Shaping a nanobody against the molybdopterin synthase sulfur carrier subunit

The surface this nanobody covers is a patch of largely nonpolar side chains on the target's beta strands, together with a neighboring loop and the tail at the end of the chain. It belongs to a eukaryotic molybdopterin synthase sulfur carrier subunit. All structures and binding outcomes here are computational estimates, and none has been measured.

The target sequence is: MQIKVLYFAKSREVAGVNEQTFELGDGAHTEDLLAQIIAAHPALDSVMKTCVFALNQEYVRPQDKEALKDGDEVAIIPPLSGG

The starting nanobody is: QVQLVESGGGSVQAGGSLRLSCAASGQTSSLGMMGWFRQAPGKEREGVAALLTEYGVTYYADSVKGRFTVSLDNAKNTVYLQMNSLKPEDTALYYCAALEGWLGMDLDEEDYYYWGQGTQVTVSA

Folding the sequences together gives this model.
Amino acid sequence: MQIKVLYFAKSREVAGVNEQTFELGDGAHTEDLLAQIIAAHPALDSVMKTCVFALNQEYVRPQDKEALKDGDEVAIIPPLSGG
Amino acid sequence: QVQLVESGGGSVQAGGSLRLSCAASGQTSSLGMMGWFRQAPGKEREGVAALLTEYGVTYYADSVKGRFTVSLDNAKNTVYLQMNSLKPEDTALYYCAALEGWLGMDLDEEDYYYWGQGTQVTVSA
Repeated sequence: MQIKVLYFAKSREVAGVNEQTFELGDGAHTEDLLAQIIAAHPALDSVMKTCVFALNQEYVRPQDKEALKDGDEVAIIPPLSGG
Repeated sequence: QVQLVESGGGSVQAGGSLRLSCAASGQTSSLGMMGWFRQAPGKEREGVAALLTEYGVTYYADSVKGRFTVSLDNAKNTVYLQMNSLKPEDTALYYCAALEGWLGMDLDEEDYYYWGQGTQVTVSA
């Protein structure tokens, strides 16, 4: 299955791209995707500890085991400092 | 400074719908998270829904998931709570709350700085 990852703010700076498509096996979950993101971008490991993750614009905690399907979109959203 | 004003409350029979509005005014460009809370008589105030304003990411309490929808109209600086399939248990004073920036998605009222005065929702059997 193909999953589209969107990187924002600090995660975009560290990843060096705005988006990236990952190929995962059938039955993959959000935790499998996060592991592949870190494998591709090791510097994101620390950044992602403070990020909000969204699966198709719905909040997902990193420890949640959500099933993925082909064409899903996952956003990596670092926190914003209050103005 | 930010001011929040709720509206749209009222009385409705069970199974009905209401749409609440929360108009934000003042220095609203710094608001990163907005949410809805409610307090039933004799109970503690509880979180209902939250939204990240820039990214449109939403989060809901289990008790309202699938029935309530939070949304934002950026042009009007207004957050809505569409409440469908209302139950008598949804009867409460509903508050809008907001935070400059954001620190994570949650429904913990201690993380929200700005508060409205509330709008009453009454659901009769």

Residues are numbered sequentially along each chain, without an antibody numbering scheme. Each mutant is made from the template, meaning the best design so far, and compared with it. Replacements are always in the binder, whose binding loops are CDR1, CDR2 and CDR3.

What does G104->A do in CDR3? The mutant ranks lower than the starting design. Alanine adds a methyl group and restricts the backbone, but neither design has a reliable placement on the target, so contacts cannot explain the result.

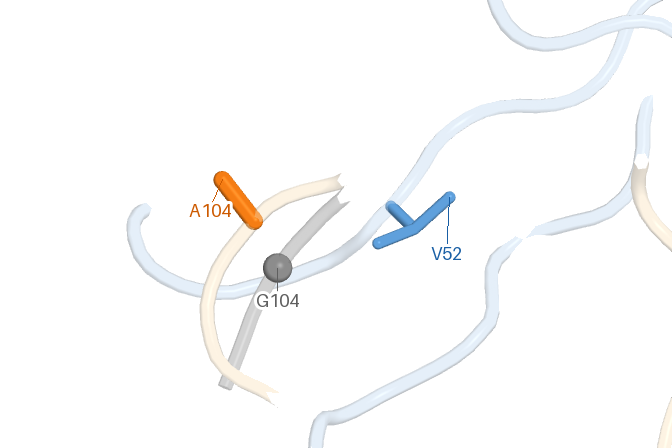
G104->A near target V52, with the old side chain in gray, the new one in orange and the target in blue. The close-ups each come from a single predicted structure, whose polar contacts are dashed; the description keeps to bonds found in a majority of the models.

How does V57->F + W102->I fare? It is disfavored by the calculation. CDR2 gains an aromatic ring and CDR3 loses one, but the binder's position remains uncertain, leaving no interface to interpret.

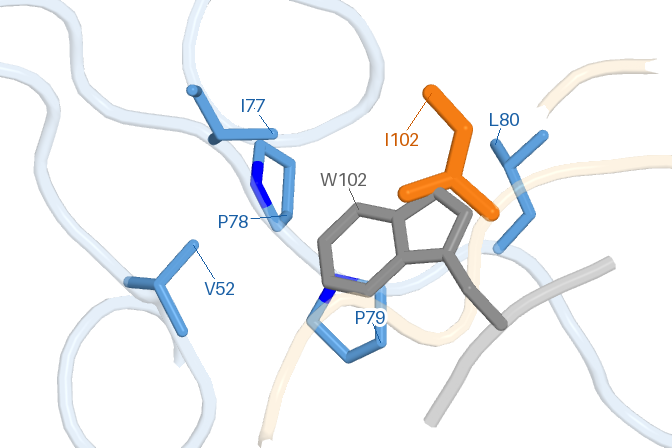
W102->I with target V52 and I77 through L80.

What about E54->V in CDR2? This mutant is predicted to bind far better and becomes the template. The binder now has a defined placement, with V54 against F8 and I77 on the target's strands. Valine plausibly suits this oily patch, where burying a charged glutamate would be costly.

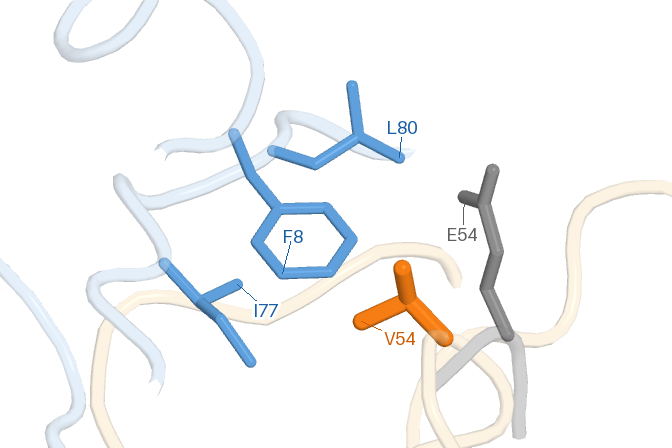
E54->V with target F8, I77 and L80.

What happens with V54->E + W102->Y? The pair ranks worse. Tyrosine keeps the tryptophan's contacts with target I77 through L80, hydrogen bonds included. Glutamate, however, gives up target F8 and I77 without finding a stable partner, and binder L52 loses target V52. The contacts point toward position 54, although the tyrosine may also contribute.

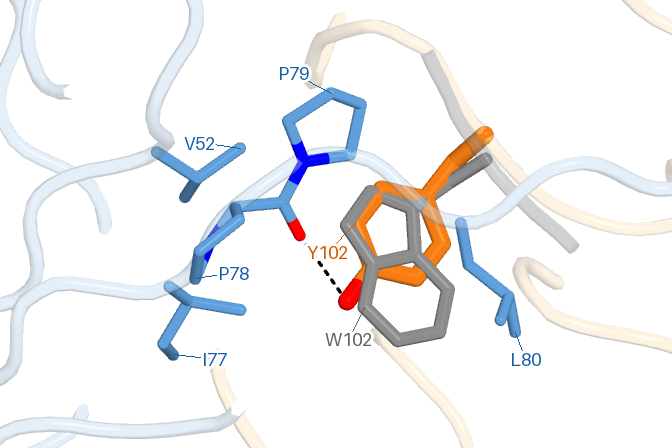
W102->Y with target V52 and I77 through L80.

How does CDR3 take G101->I + G104->R? The mutant ranks far lower and can no longer be placed reliably. In the template, G101 grazes target L80, S81 and G82, while G104 just reaches target V52. Bulky side chains may crowd these spots or prevent a loop shape that glycine allows.

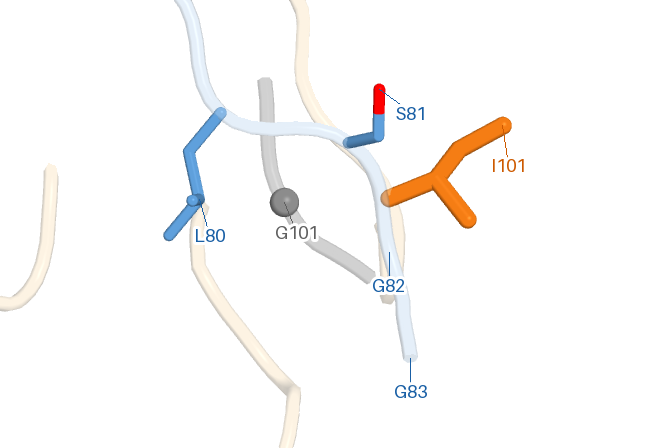
G101->I, laid onto the earlier design's pose, with target L80 through G83.

What comes of W102->F + D106->T? It is favored by the calculation, and both replacements enter the template. Like tryptophan, phenylalanine lies against target I77, P79 and L80 and keeps a main-chain hydrogen bond with L80, though it cannot make the side-chain bond to the backbone of target P78. That bond appears dispensable. Position 106 has no lasting target contact before or after, but the gain cannot be assigned to either replacement alone.

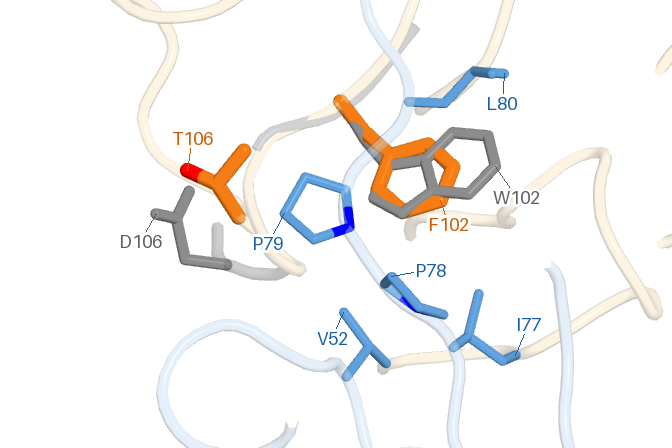
W102->F + D106->T with target V52 and I77 through L80.

Where does E100->D + F102->I land? It ranks below the template. The shorter aspartate only skims target G82, which glutamate rests against. Isoleucine retains target L80 and the main-chain bond but loses I77 and P79, suggesting that a compact branched side chain cannot span the surface a ring covers.

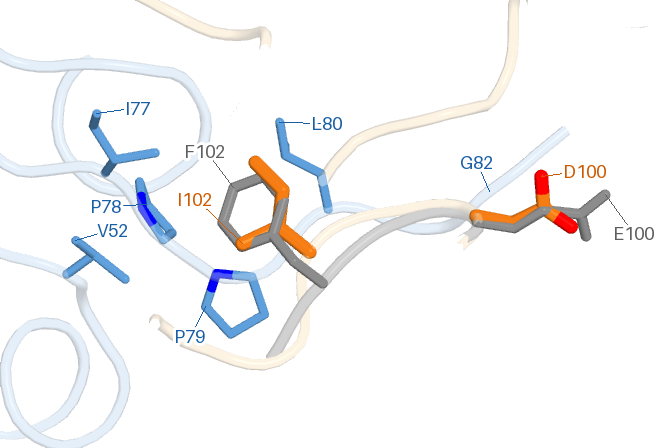
E100->D + F102->I with target I77 through L80 and G82.

What is the effect of L103->D + M105->I? The mutant is predicted to bind better and is the new template. Leucine only brushes target T50 and P79, whereas aspartate settles against P79. Isoleucine keeps methionine's contact with target Y59 but drops V52. Removing a little-used hydrophobic side chain at 103 may help, though these modest contact changes do not clearly explain the gain.

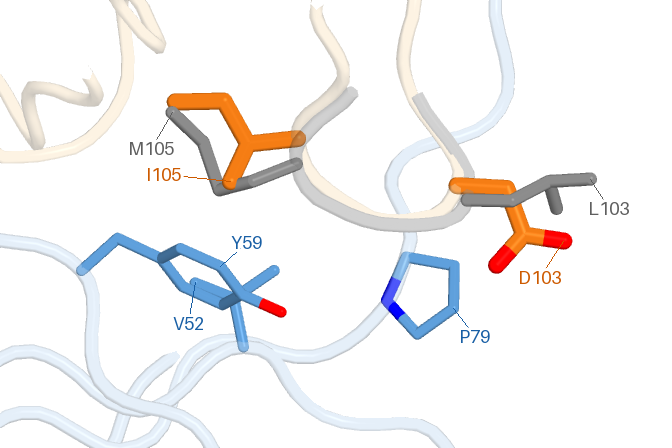
L103->D + M105->I with target V52, Y59 and P79.

How about S30->Q + Y55->H, in CDR1 and CDR2? This combination ranks worse. Glutamine makes fuller contact with target G82 than serine does. But binder Y55 lies across target L6, F8, Q57, E73, A75 and I77 and hydrogen bonds to E73, while histidine keeps only F8, I77 and the bond from its backbone to Q57. Binder V54 also loses target F8 and I77. New contacts, from binder V57 to target Q57 and binder I105 to target V52, apparently do not compensate.

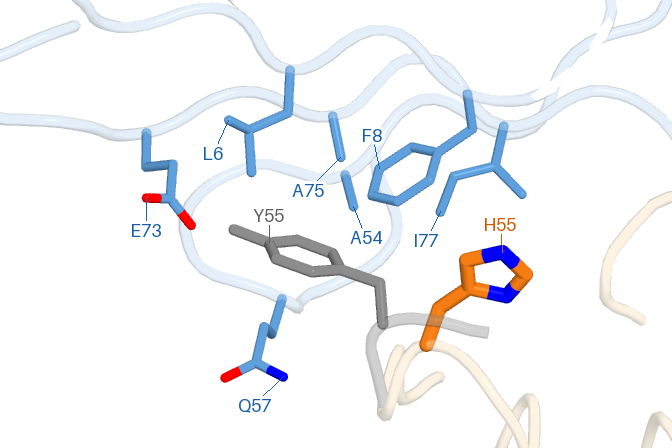
Y55->H with target L6, F8, Q57, E73, A75 and I77.

What does E100->I + F102->I bring? The calculation disfavors it. Position 100 still meets target G82, and binder S30 now does too. Isoleucine at 102 again misses target I77 and P79, while binder Y55 loses I77 and binder D103 loses P79. Thinner coverage of that stretch is a likely cause.

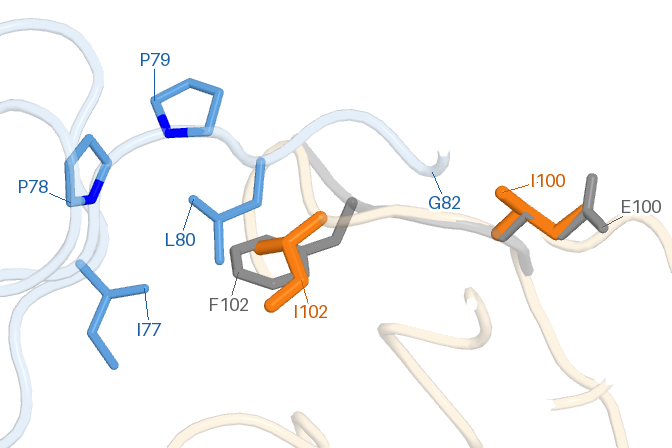
E100->I + F102->I with target I77 through L80 and G82.

What follows from Y59->M + E100->D? The ranking is about the same, so the template stays. Methionine takes over the binder tyrosine's contact with the target's own Y59, and aspartate here maintains contact with target G82. This tolerance hints that isoleucine is the costlier half of the earlier E100->D + F102->I pair.

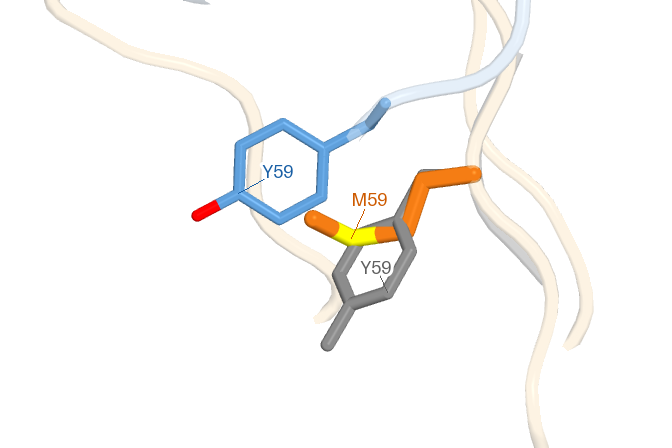
Binder Y59->M beside target Y59.

What does Y55->L do by itself? It is predicted to bind far worse. Leucine keeps target F8 and the bond from its backbone to Q57, but loses the rest of tyrosine's broad footprint, including the hydrogen bond to target E73. Binder V54 also loses target F8. As with histidine, the site seems to prefer a long aromatic side chain with a polar tip.

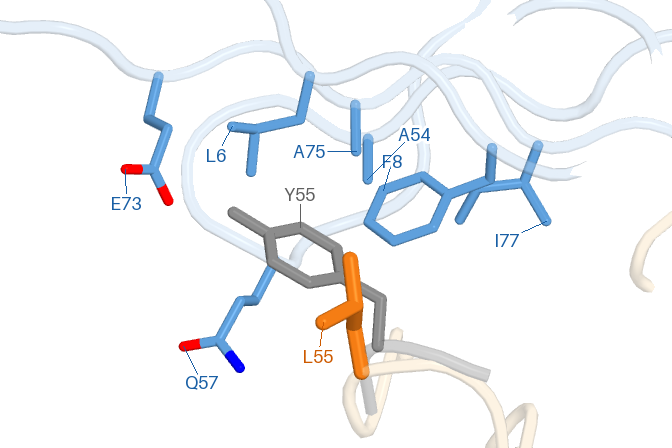
Y55->L with target L6, F8, Q57, E73, A75 and I77.

How does V57->I + I105->F compare? It ranks far lower. Isoleucine at 57 adds target Q57 and I77 to valine's contacts with A54 and Y59, and position 105 stays on target Y59. Meanwhile, binder V54 loses both F8 and I77 on the target. The larger side chains may be displacing a well-seated neighbor.

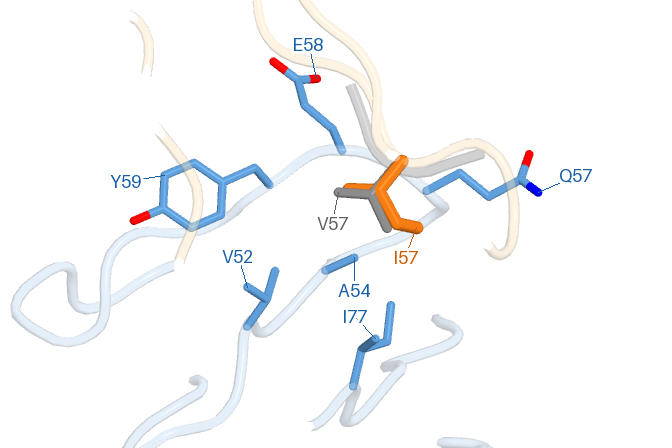
V57->I with target A54, Q57, Y59 and I77.

And G101->D? It is strongly disfavored by the calculation. Where glycine only grazes the target's tail, aspartate presses against L80 and S81 and hydrogen bonds to the backbone of G82. Those added contacts do not explain the drop. Backbone strain or a partly buried charge could outweigh them.

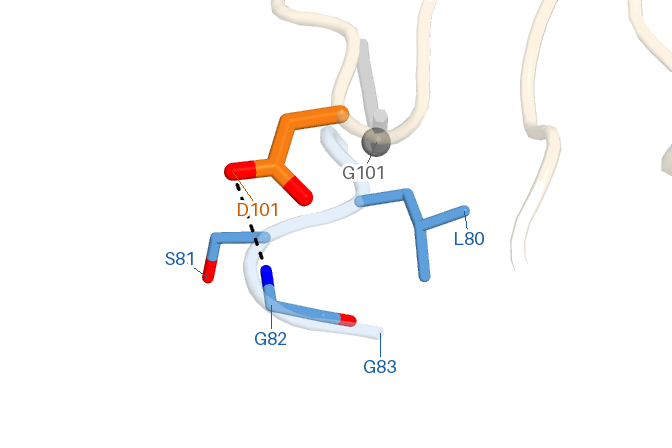
G101->D with target L80 through G83.

What happens with T58->S in CDR2? It ranks about level with the template and is not carried forward. Serine preserves the main-chain hydrogen bonds with target Q57 and Y59 and adds a side-chain bond to the backbone of Q57. This position seems to work mainly through its backbone, which both residues supply.

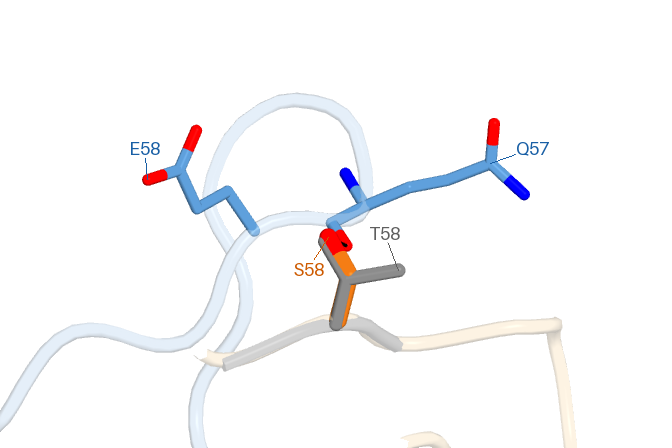
T58->S with target Q57 and E58.

Where does Y59->L + F102->L stand? It ranks far worse. Binder position 59 still meets target Y59. Leucine at 102 holds target L80 and its main-chain bond but, like isoleucine, loses I77 and P79. Binder D103 also loses target P79, while binder V54 gains L80. The pattern again suggests a preference for a ring at 102, though position 59 may share the cost.

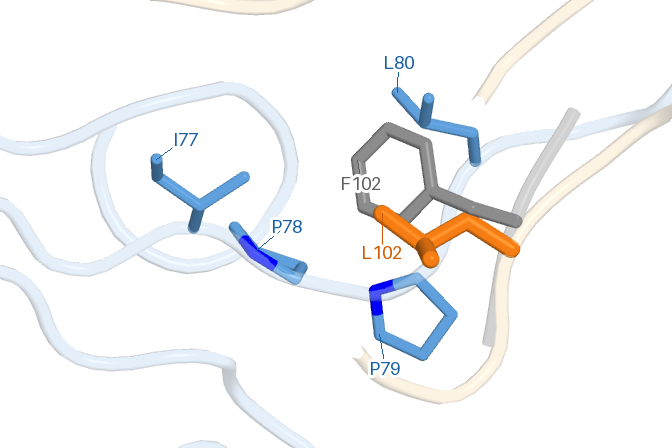
F102->L with target I77 through L80.

What about G101->E + D103->G? The mutant is predicted to bind far worse. Glutamate turns glycine's light touch into firmer contact with target S81 and G82, including a hydrogen bond to the G82 backbone. Glycine at 103 only brushes target T50 and P79, where aspartate sits against P79. Either change could hurt, but the result echoes G101->D.

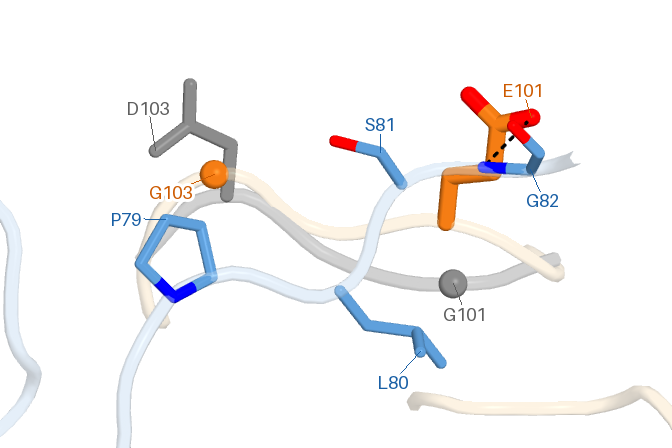
G101->E + D103->G with target P79 through G82.

How does D103->E + I105->W fare? It ranks far lower. Glutamate keeps the charge but loses the contact with target P79. Tryptophan meets target Y59 just as isoleucine does, and binder F102 gains target P78. Excess bulk is a possible cause, though the effects of the two replacements cannot be separated.

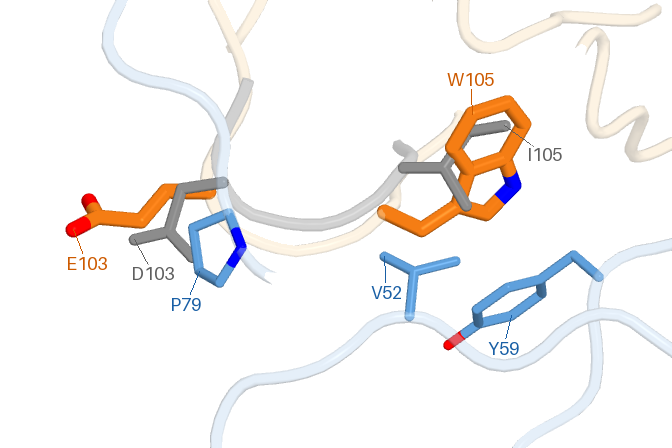
D103->E + I105->W with target V52, Y59 and P79.

The best design overall carries E54->V + W102->F + L103->D + M105->I + D106->T. It is predicted to bind far better than the start, with a confidently modelled interface.

Its sequence is: QVQLVESGGGSVQAGGSLRLSCAASGQTSSLGMMGWFRQAPGKEREGVAALLTVYGVTYYADSVKGRFTVSLDNAKNTVYLQMNSLKPEDTALYYCAALEGFDGITLDEEDYYYWGQGTQVTVSA

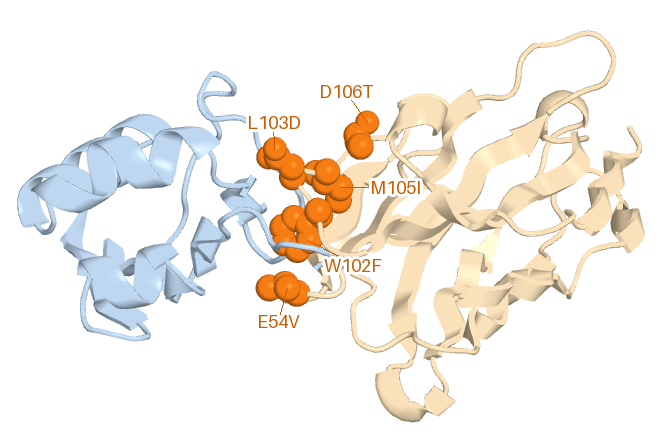
The whole final complex, with the target in pale blue, the binder in pale orange and side chains that differ from the start as orange spheres.

Against this target, the predictions favor a binder that covers the strands with CDR2 and the tail with CDR3. The clearest preferences are a small hydrophobic residue such as valine at 54, against target F8 and I77, and tyrosine at 55, spanning the strands and hydrogen bonding to target E73. Binder L52 and V57 add nonpolar contact, threonine or serine at 58 pairs its backbone with target Q57 and Y59, and framework K65 forms a salt bridge with target E58.

In CDR3, the predictions favor glycine at 101 and 104. On the less direct evidence of paired replacements, they also favor phenylalanine at 102 across target I77, P79 and L80, aspartate at 103 beside P79, and isoleucine at 105 on target Y59. They argue against glutamate at 54, smaller side chains at 55, leucine or isoleucine at 102, and extra bulk at the glycines or at 57 and 105, even when that bulk makes new contacts.